A tyrosine on a loop between helices is the landmark of this site on a Bacteroidales glucosaminidase, where it is flanked by alanines, a valine and a few polar side chains. The binder is a 73-residue miniprotein. All structures and binding effects here are predictions from modelled interfaces, not measurements.

Target sequence: MEKGEFVKGYGGAARMAGELYGMNPVVILAQAAIESGWGESTLAVKYHNFFGITGYGVTNAYWHGGKTDLGSGGLLFRRYDTPEHSFLDFARLVFTAYPQAAAVSAYPAAYAQEIAYSRYISEVNGDNRAAYRKMLVSIARQIQLLISN

Starting binder: MSVEEMTREELEKELKAIIKEVGFSKLPKRLQTAITAYFKQPEKSSIISLQEIVKDARLQKKKYRKRKGLKDQ

Predicted structure:
Amino acid sequence: MEKGEFVKGYGGAARMAGELYGMNPVVILAQAAIESGWGESTLAVKYHNFFGITGYGVTNAYWHGGKTDLGSGGLLFRRYDTPEHSFLDFARLVFTAYPQAAAVSAYPAAYAQEIAYSRYISEVNGDNRAAYRKMLVSIARQIQLLISN
Amino acid sequence: MSVEEMTREELEKELKAIIKEVGFSKLPKRLQTAITAYFKQPEKSSIISLQEIVKDARLQKKKYRKRKGLKDQ
Repeated sequence: MEKGEFVKGYGGAARMAGELYGMNPVVILAQAAIESGWGESTLAVKYHNFFGITGYGVTNAYWHGGKTDLGSGGLLFRRYDTPEHSFLDFARLVFTAYPQAAAVSAYPAAYAQEIAYSRYISEVNGDNRAAYRKMLVSIARQIQLLISN
Repeated sequence: MSVEEMTREELEKELKAIIKEVGFSKLPKRLQTAITAYFKQPEKSSIISLQEIVKDARLQKKKYRKRKGLKDQ
């Protein structure tokens, strides 16, 4: 999917989630792009999970307990009825579990720092906090430019 | 002075001065949210967060002074 098509296609979901949870839709969309490969991952296309949220924990208004291991026999990921549900569940997660990040989401550099150095990023899975931060800032800038034309 | 050249203490002092001059309730909601979260637990916020807050606060101070006819000193 072209980056402009991704922003146009999922910008509405990001704005809805951002409005409800007081978050900047630009950083929501940036993380969706990072976690789903600009909407092209099997998890996003088939199971509507744009953020890679794991299939554990308590159900809520947006996640009704559906799970997939992507055929791996390993780690479980959430399944959603719609892409919008995954955007809402993500915003809910950040608002509740990562309030320092949520509070500064209007400032992508601040948001990226707070997220990358929180428990949101697991180094056990080979993630690199500094690389994630840099990537989030870069992609948020790209999305801001695409939104502004 | 660039926010990247300032200590956390210097940034907090400038931020508090801007809040006093402009008025907390007159700041944009995004800035009110960020300031409130920062001072609740400053030790849990990165200096990058504070730098971004101060940059936005400086813009609001300049805008406020322009409306009042004051020079940005």

Each variant makes one mutation in the running best, initially the starting binder, and is compared with it.

Q: If T33I goes into the binder, is the complex predicted to be more or less stable?

A: About equally stable. Threonine and isoleucine at this helix 2 position both rest against the target's A103, so trading a hydroxyl for more hydrocarbon seems to add little. T33 stays.

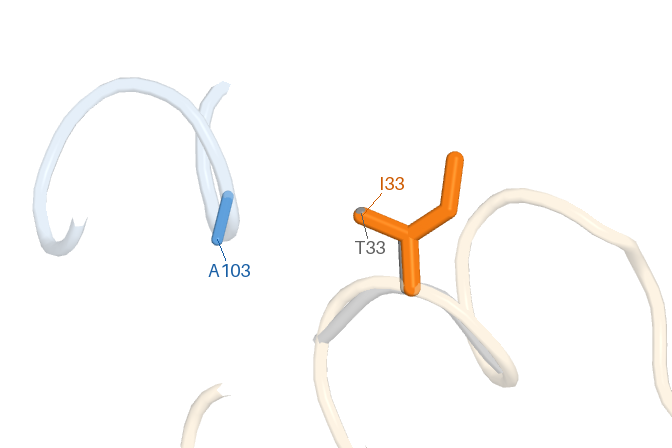
T33I beside target A103, with the old side chain gray, the new one orange and target residues blue. In every panel, a dashed line is a polar contact in that particular model; the discussion ignores those that don't recur across predictions.

Q: Would L31F be considered affinity-maturing?

A: No, it erodes predicted affinity. L31, in helix 2, only grazes the target's Y107, and with phenylalanine the model finds no reliable binding arrangement. The ring may be too bulky, but no contacts are available to confirm that. L31 stays.

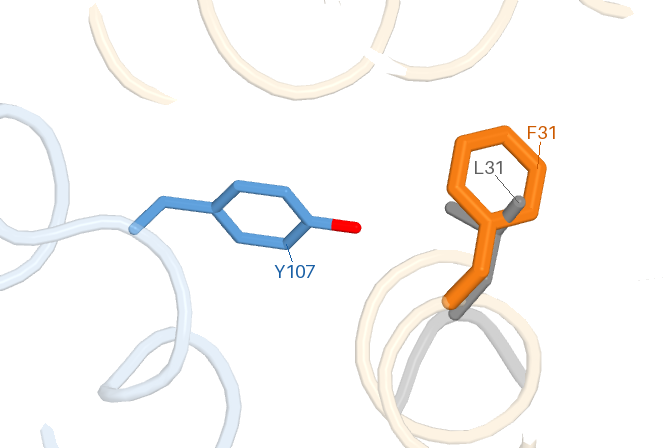
L31F with target Y107.

Q: Does E52D leave predicted affinity intact?

A: No, it drops. E52, in helix 3, lies against the target's Y107, A109 and A110. Aspartate keeps the charge but is a carbon shorter, and the complex can no longer be modelled with confidence. Reach may matter here, and E52 stays.

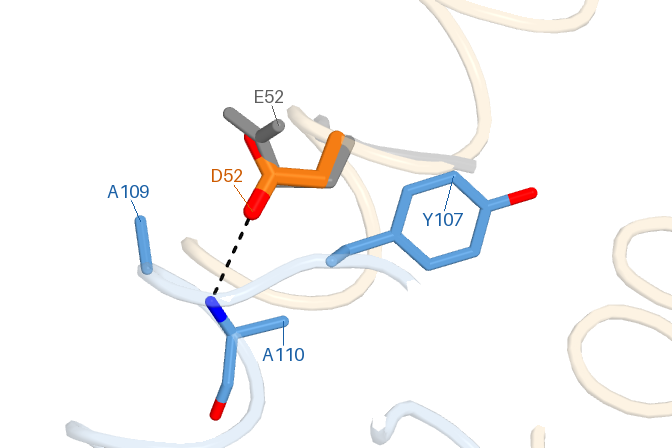
E52D with target Y107, A109 and A110.

Q: Is S45R a gain-of-affinity mutation?

A: No, it reduces predicted affinity. S45, in a binder loop, hydrogen-bonds to the target's Q100. With arginine, the binder's placement becomes uncertain, perhaps because a long, charged side chain suits this spot poorly. The mutation is dropped.

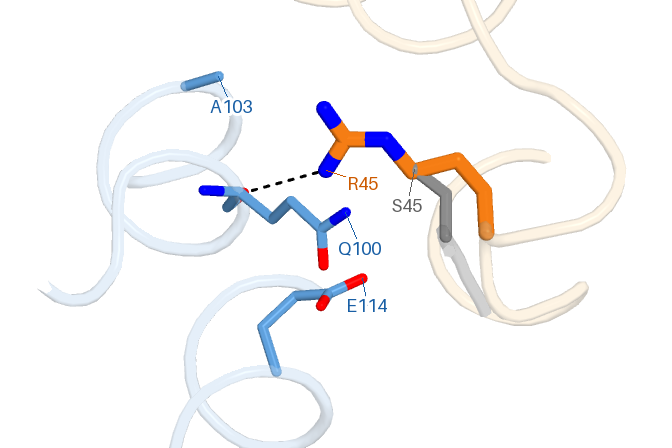
S45R with target Q100, A103 and E114.

Q: Is the E52Q variant predicted to bind more strongly than the running best, or more weakly?

A: More weakly. Glutamine is long enough in principle to reach the target's Y107, A109 and A110 as glutamate does, yet no dependable complex emerges. Together with E52D, this suggests that neither length nor charge alone suffices. E52 stays.

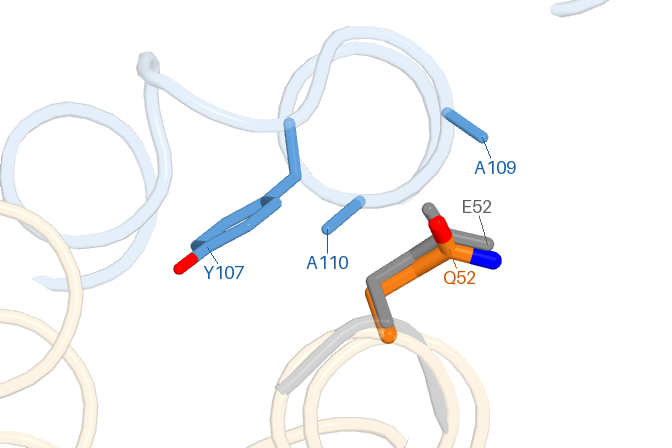
E52Q with target Y107, A109 and A110.

Q: Is the target expected to be bound less tightly after Y64W?

A: No, more tightly. Neither tyrosine nor tryptophan at this helix 3 position makes lasting contact with the target, so the contacts do not explain the gain. Y64W is carried forward in the new running best.

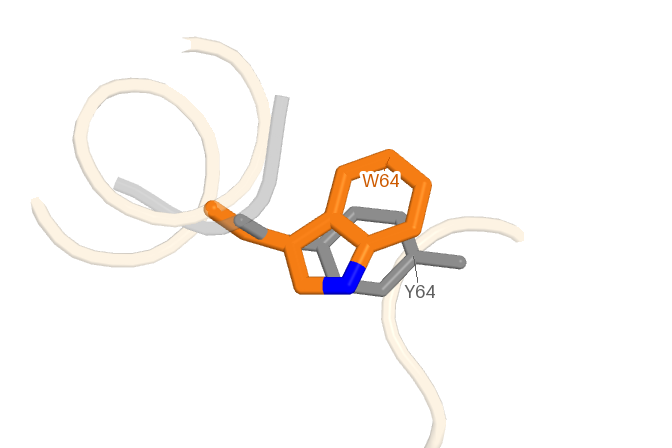
Y64W, with no target residue close enough to be drawn.

Q: With I48V, is the modelled complex more or less stable?

A: More stable. In helix 3, both isoleucine and valine lean on the target's Q113. Valine remains branched and nonpolar but is a carbon smaller, which may allow a more comfortable fit. I48V joins the running best.

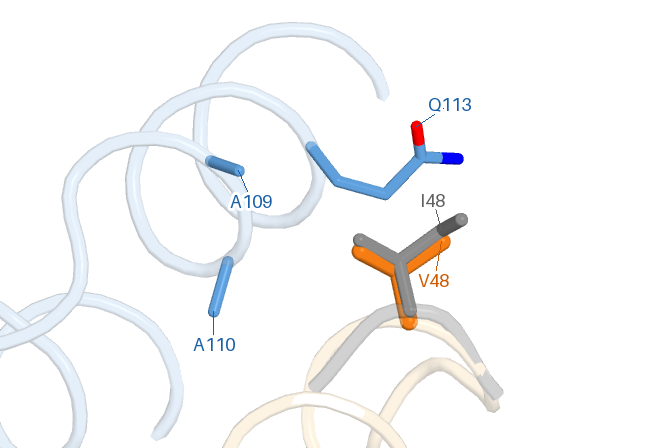
I48V with target A109, A110 and Q113.

Q: Does S45F count as affinity-maturing?

A: Yes, predicted affinity rises greatly. In the running best, the loop's S45 now only brushes the target's Q100 and E114. Phenylalanine settles against Q100, A103 and V104, probably burying a nonpolar patch that serine is too small to cover. S45F is carried forward.

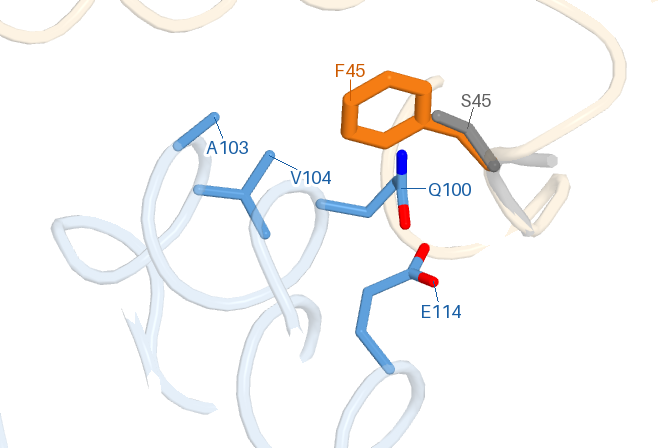
S45F with target Q100, A103, V104 and E114.

Q: Does predicted affinity remain intact after A37Y?

A: No, it drops sharply. A37, in helix 2, hardly reaches the target's A103, whereas tyrosine presses against it. More contact is not always a benefit: the large ring may crowd a space that suits a methyl group. A37 stays.

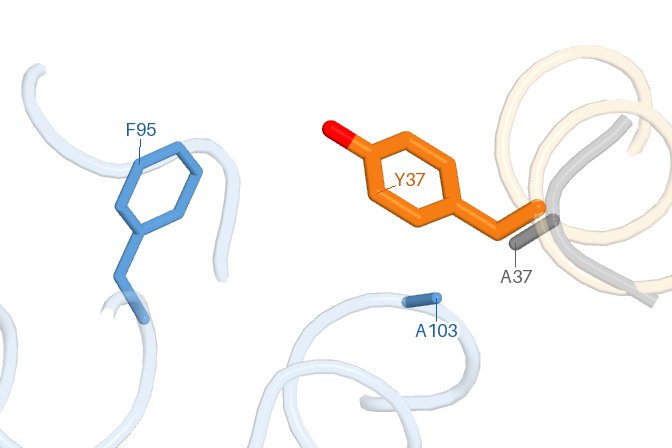
A37Y with target F95 and A103.

Q: Does E52I bring a gain in affinity?

A: No, predicted affinity falls. Isoleucine still meets the target's Y107, A109 and A110. Elsewhere, binder T33 gains contact with target A103, while binder K44 loses target Q100. Nonpolar contact with the same neighbors apparently cannot replace glutamate, which stays.

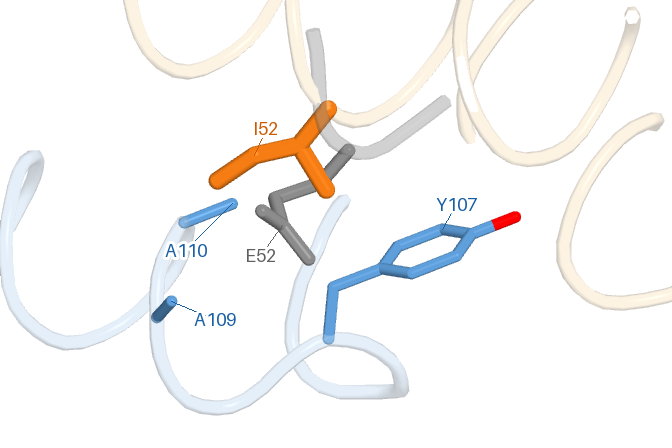
E52I with target Y107, A109 and A110.

Q: Which better describes the F45H variant, a stronger or a weaker predicted binder?

A: A much weaker one. Histidine keeps phenylalanine's contact with the target's Q100 but loses A103 and V104, and the side chain of binder S46 loses its hydrogen bond to target E114. A smaller, polar ring seems a poor match for the patch. F45 stays.

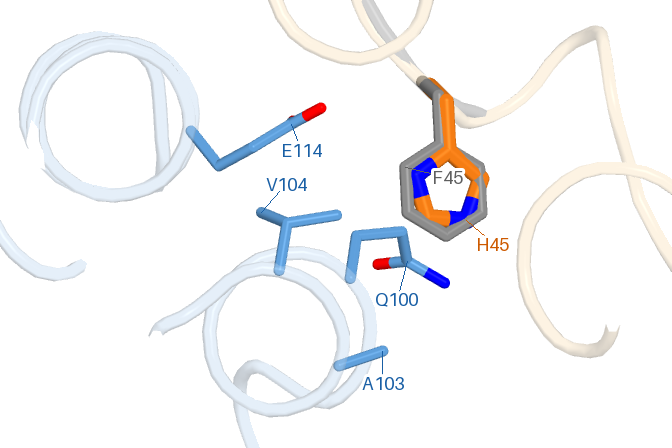
F45H with target Q100, A103, V104 and E114.

Q: Does the model have the target bound less tightly after F45N?

A: Yes, far less tightly. Asparagine leaves the target's A103 and V104 and only skims Q100 and E114, much as serine does. Binder K44 also loses target Q100. New contacts from binder T33 to target A103 and from binder S46 to target Q113 evidently do not compensate. F45 stays.

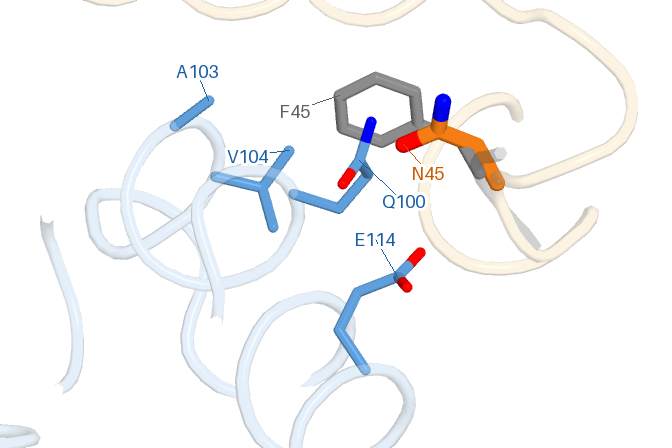
F45N with target Q100, A103, V104 and E114.

Q: If F45M goes in, is the predicted complex more or less stable?

A: Less stable. Methionine holds the target's Q100 and V104 but gives up A103, which binder T33 now touches. The loss is milder than with histidine or asparagine, suggesting that nonpolar character helps and a broad ring helps further. F45 stays.

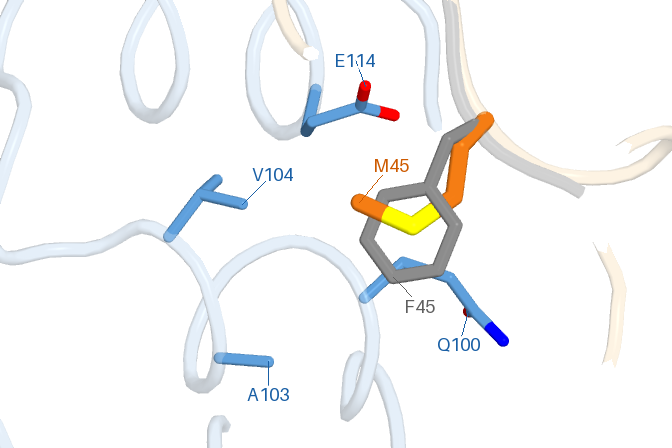
F45M with target Q100, A103, V104 and E114.

Q: Would V48N be considered an affinity-maturing change?

A: No, it severely erodes predicted affinity. Asparagine touches the target's Q113 just as valine does, so the partner is unchanged. The likely cost is chemical: an amide is harder to bury than valine's methyl groups and is less suited to a helix. V48 stays.

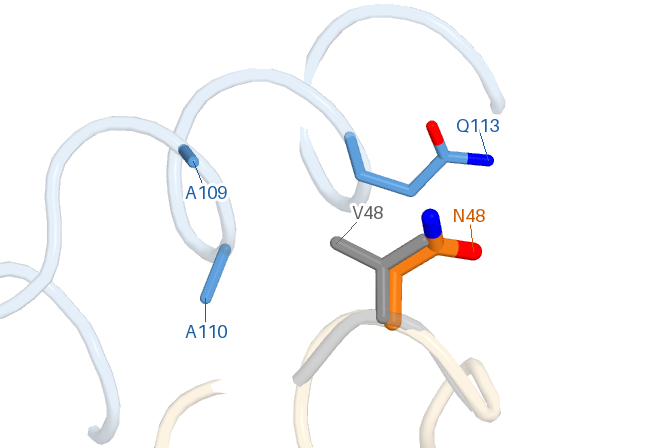
V48N with target A109, A110 and Q113.

Q: Does E52T preserve the binder's affinity?

A: No, predicted affinity drops. Threonine keeps the target's Y107 and A110 but loses A109. It is both shorter than glutamate and uncharged, which fits the inference that this position needs reach and charge together. E52 stays.

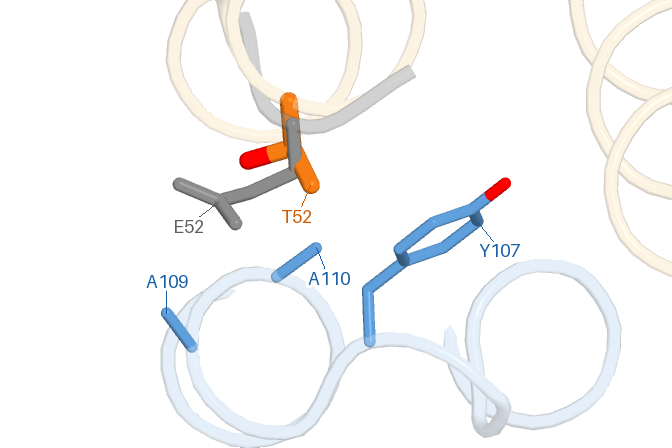
E52T with target Y107, A109 and A110.

Q: Is S46G a gain-of-affinity mutation?

A: No, it greatly reduces predicted affinity. S46, in the binder's loop, hydrogen-bonds to the target's E114 through both backbone and side chain. Glycine keeps only the backbone bond, and binder V48 gains contact with target A109. The missing hydroxyl, perhaps with a floppier loop, probably accounts for the loss. S46 stays.

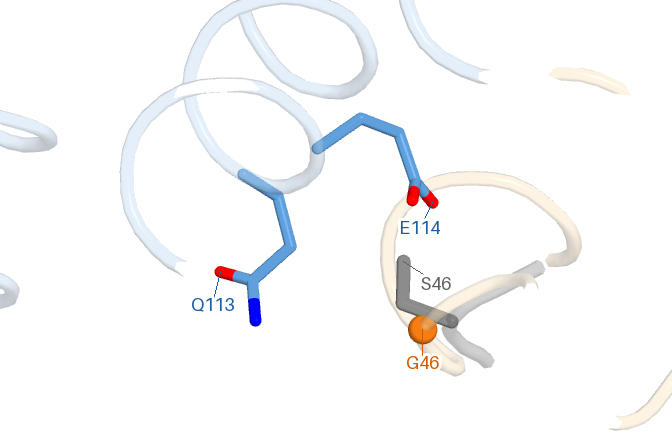
S46G with target Q113 and E114.

The best design overall combines S45F, I48V and Y64W. It is predicted to bind far better than the starting binder, and its interface is modelled with confidence.

Final binder: MSVEEMTREELEKELKAIIKEVGFSKLPKRLQTAITAYFKQPEKFSIVSLQEIVKDARLQKKKWRKRKGLKDQ

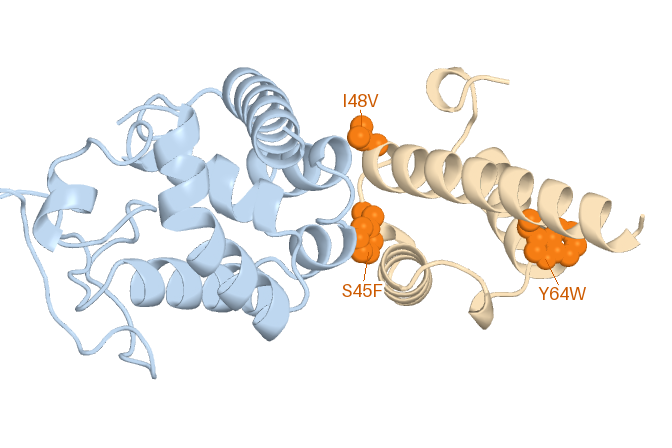
The final complex, with the target pale blue, the binder pale orange and side chains that differ from the start as orange spheres.

Against this target, the predictions favor a large, nonpolar ring at binder position 45, covering target Q100, A103 and V104. They favor serine at 46, hydrogen-bonded to target E114, and a compact nonpolar residue at 48, against target Q113. At 52, glutamate outperforms every replacement tried beside target Y107, A109 and A110. Tryptophan at 64 is also favored, for reasons the contacts leave open.

The rest of the modelled interface is untested by mutation: binder R30 lies against target A106 and Y107, K44 against Q100, and S49 and D56 hydrogen-bond to E114 and Y107, respectively. The predictions argue against polar or charged side chains at 45, asparagine at 48, glycine at 46, shorter or uncharged residues at 52, and bulky rings at 31 and 37.